Side-chain swaps in a nanobody against Cas2

The target was the CRISPR-associated endoribonuclease Cas2.

Target sequence: MFVVMAYDINVKRVNKALKIGRRYLSWTQNSLFEGELTKAQLAKLKAELKKVIKEDEDSIVFYLVRRPQYMERQVMGKEKGELGLIL

Starting nanobody, numbered sequentially rather than by an antibody scheme: QVQLQESGGGLVQAGGSLRLSCTYSGQTDKIRMIGWFRQAPGKERETVATIWMFVGYIQYADAVKGRFTISRDNAKDTVYLEMNSLKPEDTAVYYCASLIFINIRTPEWNWGQGTQVTVSS

The two are predicted to dock like this:
Amino acid sequence: MFVVMAYDINVKRVNKALKIGRRYLSWTQNSLFEGELTKAQLAKLKAELKKVIKEDEDSIVFYLVRRPQYMERQVMGKEKGELGLIL
Amino acid sequence: QVQLQESGGGLVQAGGSLRLSCTYSGQTDKIRMIGWFRQAPGKERETVATIWMFVGYIQYADAVKGRFTISRDNAKDTVYLEMNSLKPEDTAVYYCASLIFINIRTPEWNWGQGTQVTVSS
């Protein structure tokens, strides 16, 4: 599946989160990662990130794109964005 | 802000080919994905093909696989939809749209005005 990961993580923790993200996805500028992941890889990525973030301060949003017709939104930590559009 | 301009639509016989162009401008460094969408009269808009601009990941709707090809020319800031083996059911207004991630809050869509494709039997 194609995954876009958007993040808003405190500077104290962001470098650890970026090192984790780079093992799974391609870092794009502007707080975004993107790339293809299996379900198992996505679960591992989420588990590793959960160990680093502070859930009442940090926010990570995953957009899962299985097909061009739809994009599923999943939030880890604090909800800081509006509900995303689903194709 | 991103601006999109479609061109290349028209009337074609079944089995024929057309090439659509989508030229994008403005805050183009913020574009994550560009896609082609279509809407036939009385039907809902549907996705045709998408390209993720940074990694080059491409997706097609099942109905167009093997017949349509999405591609890009970075030097011209243009995304193409090459449509082959056209069928009357491909008749629709075709839209180009871009997906921007300004921040973590919400992805934003920008839409072109559309170009008509008509496939006659």

Every structure and every effect on binding described here was predicted by computation, not measured.

Step 1. V55L/R105H was predicted to bind better than the starting design and became the incumbent. In CDR2, the longer leucine kept the valine's contacts with target F2 and E34 and also reached S26. In CDR3, the arginine had lain against target K80 and G81, whereas the histidine stayed on K80 and hydrogen-bonded to R73. Binder I104 also gained a backbone hydrogen bond to target Y63. Removing a positive charge from these basic surroundings may have helped, though neither swap was tested alone.

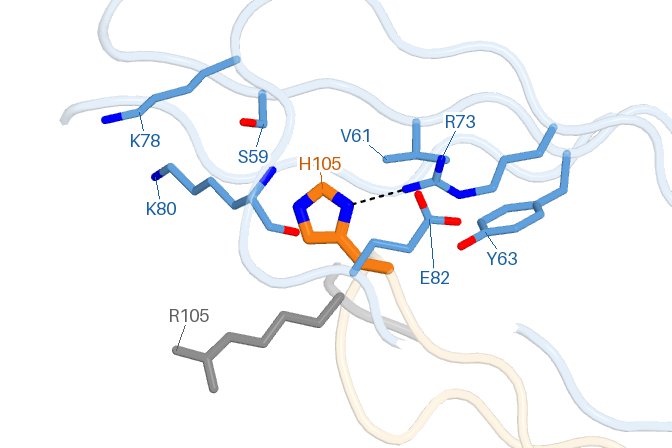
R105H near target Y63, R73 and K80, with the old side chain in gray, the new one in orange and target residues in blue. These views use one predicted model apiece and draw its polar contacts as dashes; the text counts only contacts that most of the models share.

Step 2. R32W/Y57D/Q59L was predicted to bind far worse than the incumbent. The variant could not be placed reliably, so only the old contacts offered clues. In CDR1, R32 had hydrogen-bonded to target T28, touched L32 and formed a salt bridge with E34. In CDR2, Q59 had hydrogen-bonded to the target backbone at V65 and R66, and Y57 had rested on target F2 and E36, where an aspartate might face charge repulsion.

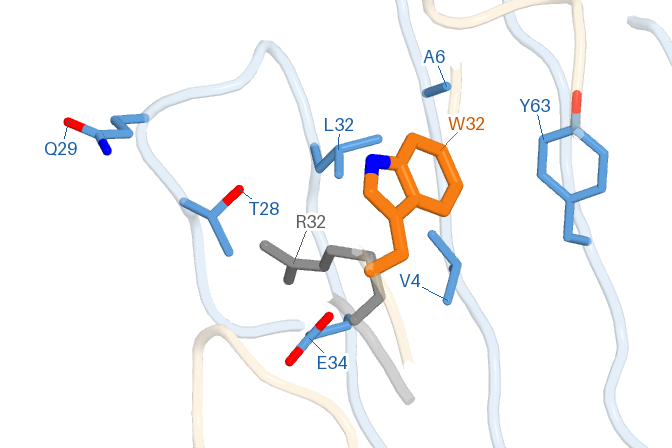
R32W with target T28, Q29, L32 and E34.

Step 3. At the same positions, R32I/Y57N/Q59I was predicted to diminish binding sharply. I32 kept only the contact with target L32, N57 held target F2 but lost E36, and I59 merely grazed the surface, unable to make the glutamine's hydrogen bonds. The combined loss of polar contacts and aromatic surface was a plausible cause, but no single swap could be blamed.

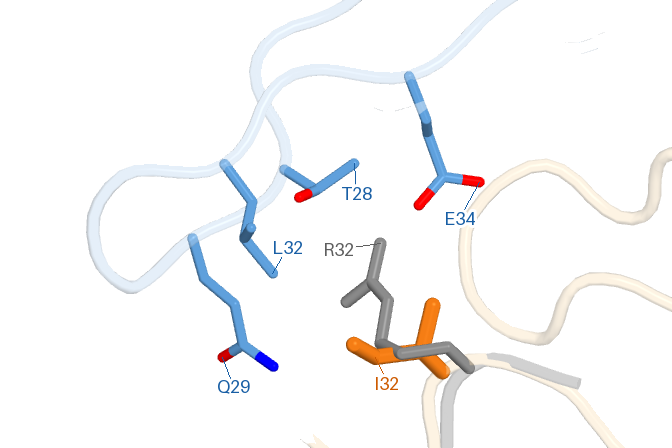
R32I beside target T28, Q29, L32 and E34.

Step 4. Y57R/F101R was predicted to bind much worse, and its position on the target was uncertain. Y57 had covered target F2 and E36, while F101 in CDR3 had sat against target V4, L32 and Y63. That largely hydrophobic patch would probably offer a buried arginine little in return for shedding its water.

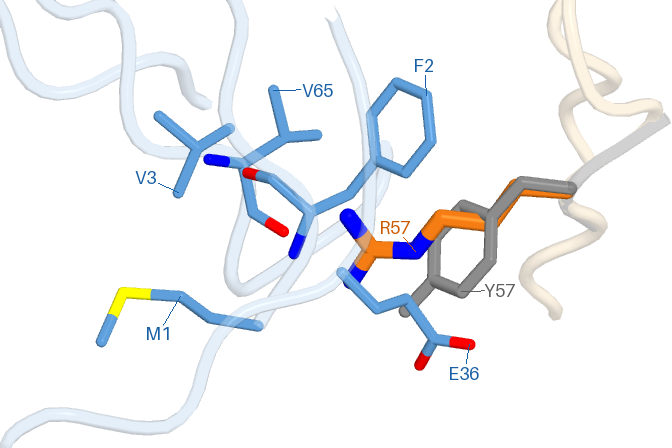
Y57R near target F2 and E36, with the variant laid onto the earlier design's pose.

Step 5. F54A/L55T/I102L was predicted to diminish binding. A54 still touched target T28, and T55 hydrogen-bonded to target E34 through both backbone and side chain, but gave up the leucine's contacts with F2 and S26. Binder position 102 made no lasting contact before or after. Elsewhere, F101 left target V4 and I104 left target S59 and V61, so the new hydrogen bonds apparently did not repay the lost packing.

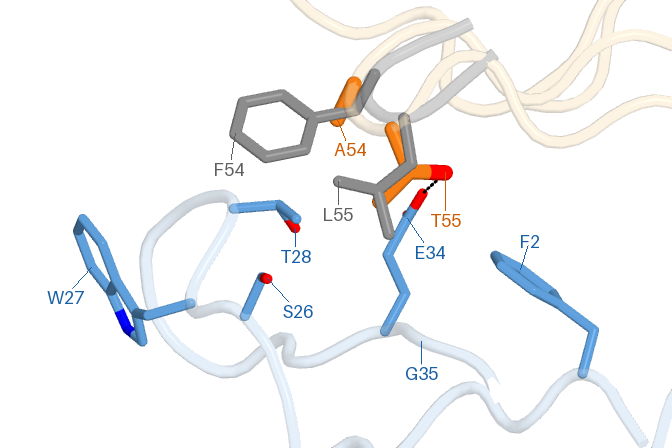
L55T and F54A with target F2, S26, T28 and E34.

Step 6. The single swap I104V was predicted to bind worse. This CDR3 isoleucine had spanned target A6, Y7, D8, S59 and V61, with its backbone bonded to Y63, whereas the valine touched only target S31. Binder H105 took up a backbone bond to Y63 but lost its bond to R73, and binder R32 gained one to the backbone of target Q29. Removing a single carbon seemed enough to unseat this part of the loop from the target's strands.

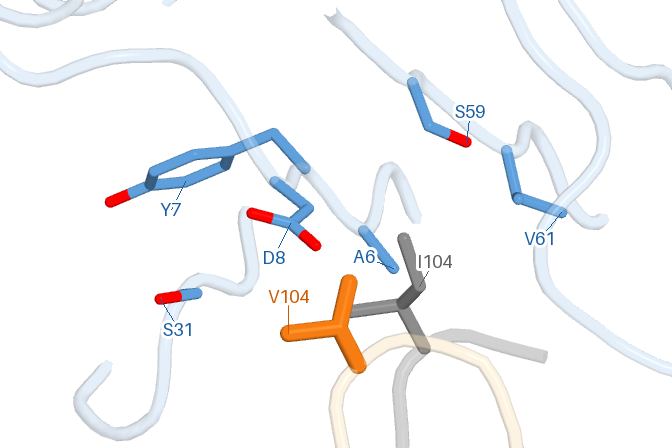
I104V among target A6, Y7, D8, S31, S59 and V61.

Step 7. On its own, Y57N was predicted to diminish binding. The asparagine stayed on target F2 but no longer reached E36. Binder R32 also lost target L32, and I104 lost target S59 and V61, although H105 picked up target G81. In this background, the tyrosine ring may have helped to seat the nanobody as a whole.

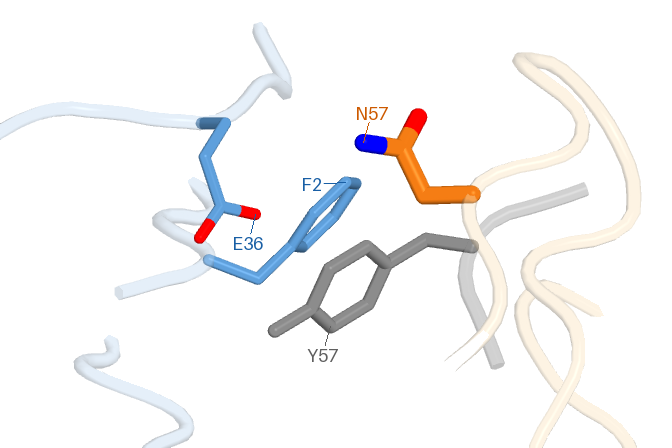
Y57N next to target F2 and E36.

Step 8. With M33Y/F54Y, the nanobody was predicted to bind worse. M33 had made no stable contact, and its replacement only brushed target P68, while Y54 met target T28 as the phenylalanine had. Binder H105 gained hydrogen bonds to target D8 and R73, but W52 lost target V65, and I104 exchanged target S59 and V61 for S31. Poorer packing against the strands appeared to outweigh the polar gains.

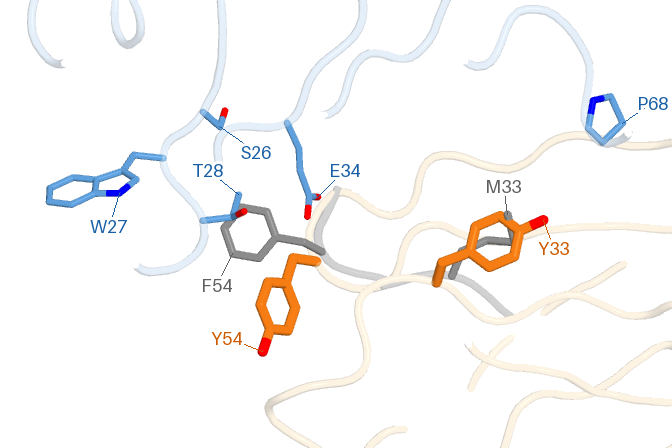
F54Y and M33Y with target T28, E34 and P68.

Step 9. R32V was predicted to boost binding and was carried forward with V55L/R105H. The valine gave up the arginine's hydrogen bond to target T28 and its salt bridge with E34, and only skimmed the surface. In exchange, binder F54 reached target Q29 and L55 reached T28. A small side chain probably let CDR2 settle closer, and the arginine's polar contacts may have been worth little once the cost of ordering and desolvating it was paid.

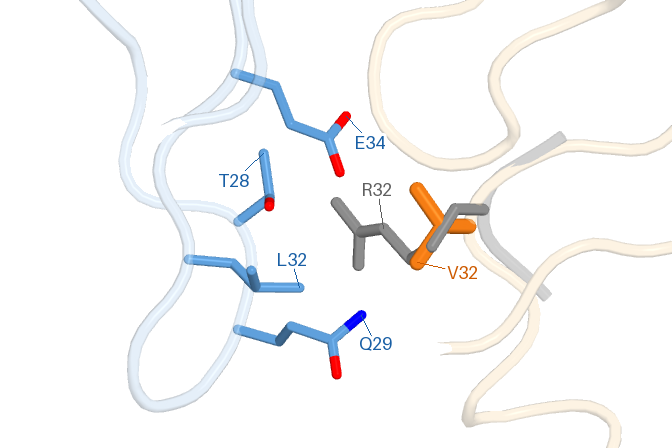
R32V facing target T28, Q29, L32 and E34.

Step 10. Against this new incumbent, H105F was predicted to bind far worse. The histidine had touched target V61, E79 and K80 and hydrogen-bonded to R73. The phenylalanine, unable to make that bond, lay across target Y7, D8, S59, V61 and K80, with its backbone bonded to Y63. It seemed to compete for the site of binder I104, which lost target A6 and D8 and picked up S31.

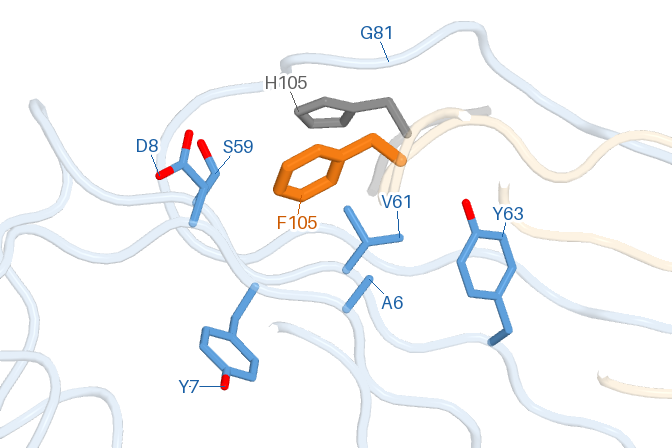
H105F among target Y7, D8, S59, V61 and Y63.

Step 11. F54H/L55F/Y57G was predicted to diminish binding greatly. H54 hydrogen-bonded to target E34, and F55 met F2, E34 and G35 but left S26 and T28. Glycine at 57 removed the tyrosine's packing against target F2 and E36, along with its hydrogen bond to E36. Contacts around target P68 were reshuffled and binder I104 lost target S59 and V61, suggesting that the altered CDR2 disturbed the wider fit.

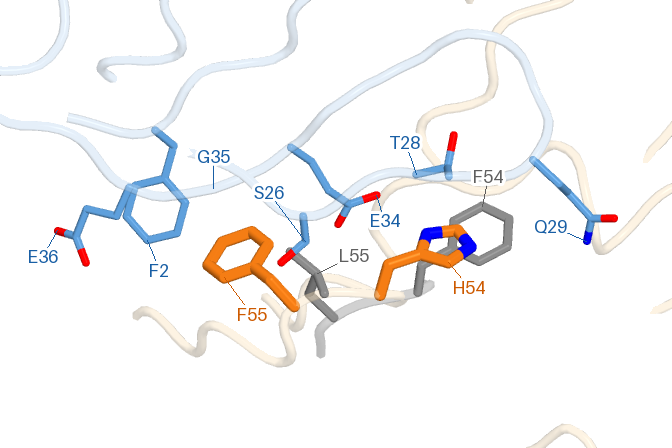
L55F and F54H near target F2, T28, E34 and G35.

Step 12. F54A/L55T/W109F was predicted to leave binding about unchanged, and the incumbent stayed. A54 touched target T28 and E34, and T55 again traded the leucine's broad packing for hydrogen bonds to E34. Neither ring at binder position 109 held a steady contact, and binder L99 and P107 lost target M71. The same CDR2 pair had fared worse in step 5, but both the third swap and the background differed, leaving the reason open.

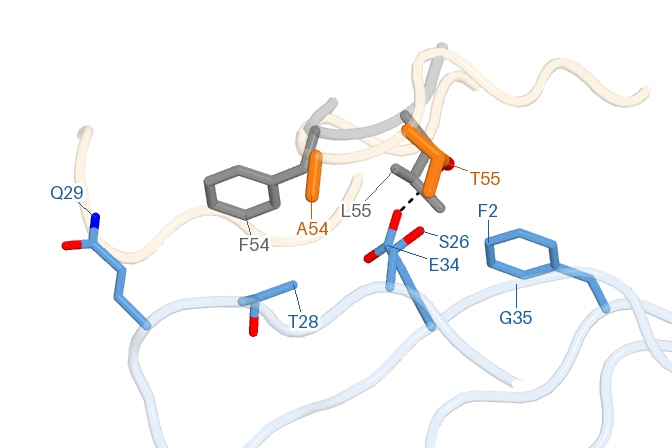
L55T and F54A beside target F2, T28, Q29 and E34.

Step 13. W52N alone was predicted to bind far worse. The CDR2 tryptophan had covered target F2, V4 and V65, a hydrophobic patch on the strands, of which the small, polar asparagine reached only F2. Binder L55 also lost F2, and I104 lost target S59 and V61. New contacts from binder V32, M33 and H105 did not compensate, which pointed to the indole as an anchor.

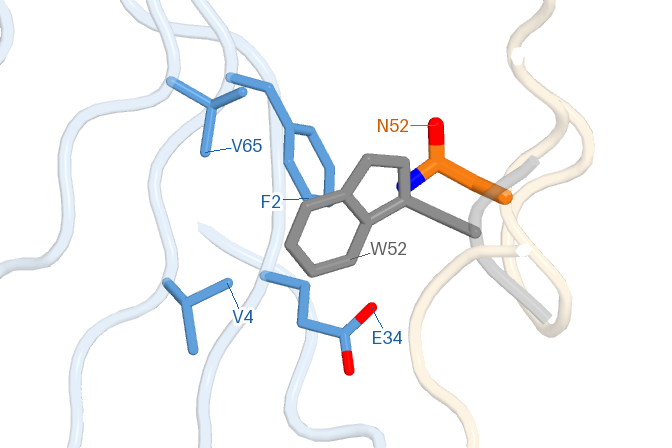
W52N with target F2, V4, E34 and V65.

Step 14. F54E/Y57N was predicted to bind about as well as the incumbent and was not kept. E54 retained target T28 but lost Q29, and N57 retained target F2 but lost E36. Meanwhile, the backbone of binder K30 bonded to Q29, and binder M33 and W109 replaced Q59 against target P68. These gains may have offset the cost that Y57N carried in step 7, though R32V was now present too.

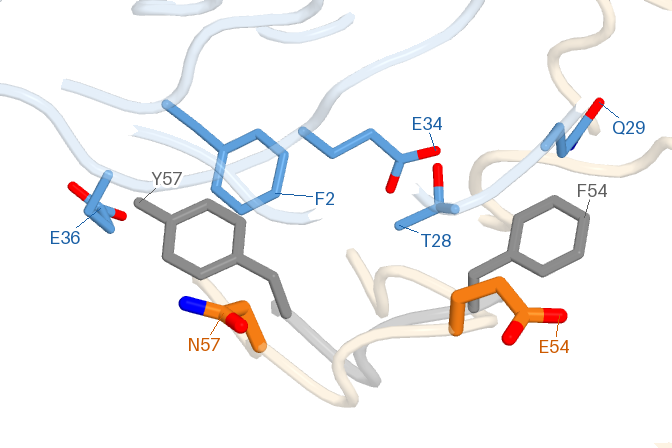
Y57N and F54E near target F2, T28, Q29 and E36.

Step 15. T50A/Y57H/Q59Y was predicted to boost binding, and all three swaps joined the incumbent. A50 and Y59 both lay against target P68, as their predecessors had, while H57 kept a ring on target F2 and E36 without the tyrosine's hydrogen bond. Aromatic rings stack well on proline, so Y59 may have improved that fit, but its share was not isolated. Binder K30, M33 and W109 gained the same contacts as in step 14, so those alone could not explain the result.

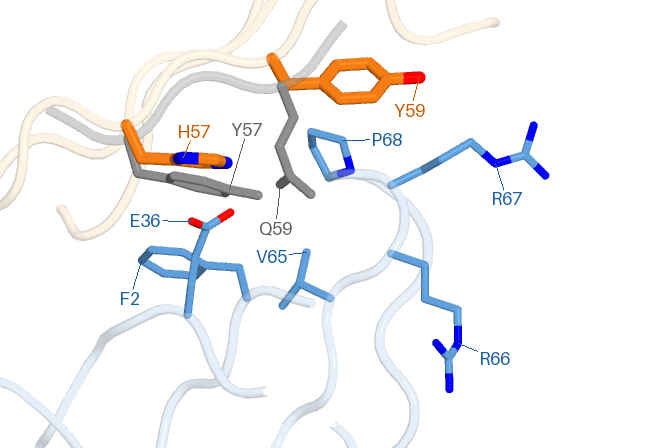
Q59Y and Y57H with target F2, E36, V65 and P68.

Step 16. Y59G/T106V was predicted to diminish binding severely. The glycine scarcely reached target P68, and V106 lost the threonine's faint contact with target Y63. Binder M33 came off P68, F37 off target Q69, and K30 lost its bond to target Q29. A new contact from binder T47 to Q69 and a hydrogen bond from H57 to target E36 did not make up for this. Stripping the ring from P68 looked the likelier cause, although the swaps were not separated.

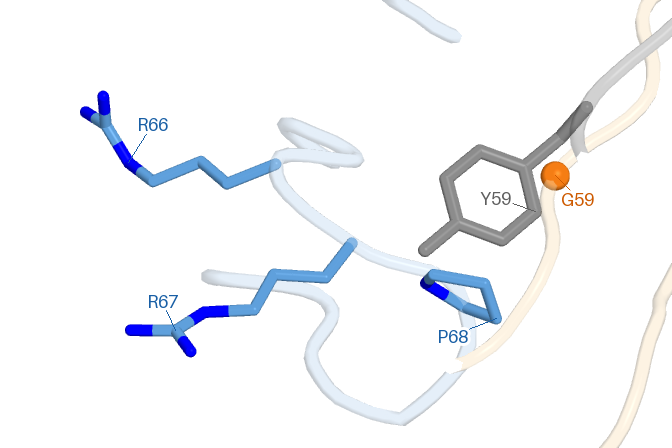
Y59G beside target R66, R67 and P68.

Step 17. H105D was predicted to bind far worse. The histidine had hydrogen-bonded to target R73, bonded through its backbone to Y63 and leaned on K80. The aspartate touched only target G81, while binder T47 gained a hydrogen bond to target Q69. An acid might have seemed suited to R73 and K80, but no salt bridge formed, suggesting that the histidine's shape and bonding geometry mattered more than opposite charge.

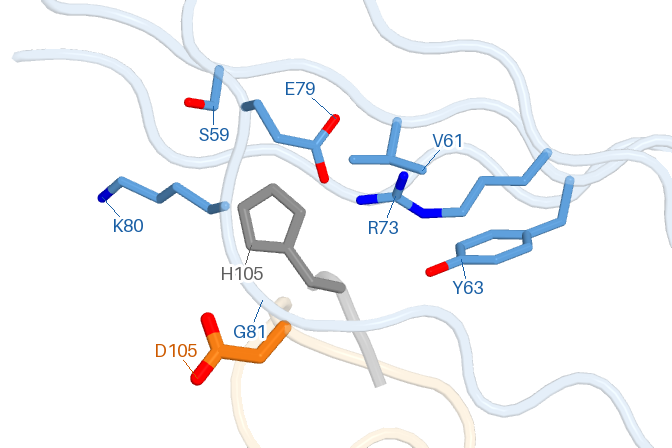
H105D near target Y63, R73, K80 and G81.

The best design was the incumbent from step 15, carrying R32V/T50A/V55L/Y57H/Q59Y/R105H. It was predicted to bind far better than the starting nanobody, and its interface was modelled with confidence.

Final sequence: QVQLQESGGGLVQAGGSLRLSCTYSGQTDKIVMIGWFRQAPGKERETVAAIWMFLGHIYYADAVKGRFTISRDNAKDTVYLEMNSLKPEDTAVYYCASLIFINIHTPEWNWGQGTQVTVSS

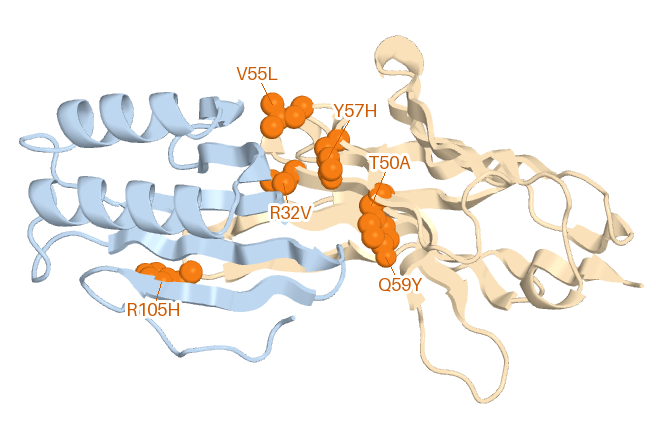
The whole final complex, with the target in pale blue, the binder in pale orange and the side chains that differ from the start as orange spheres.

Overall, the predictions favored a binder that covered the hydrophobic face of the Cas2 strands with well-fitted side chains. Single swaps made the clearest case for tryptophan at 52, over target F2, V4 and V65, and for isoleucine at 104, across target A6 to D8, S59 and V61. At 105 they favored histidine, a polar ring that could bond to target R73, over either phenylalanine or aspartate. At 32, a small valine was preferred to a salt-bridging arginine.

Combined swaps gave less direct support for phenylalanine at 101 against target V4, L32 and Y63, leucine at 55 and a ring at 57 around target F2, and tyrosine at 59 with alanine at 50 beside target P68. Position 54 looked more forgiving, and smaller polar residues at 55 or 57 were tolerated in some combinations. The changes to avoid were shrinking 52 or 104, crowding I104 from next door and, less certainly, putting charge on the hydrophobic patch or glycine at 57 or 59. Extra hydrogen bonds bought at the expense of packing on the strands were generally not predicted to improve binding.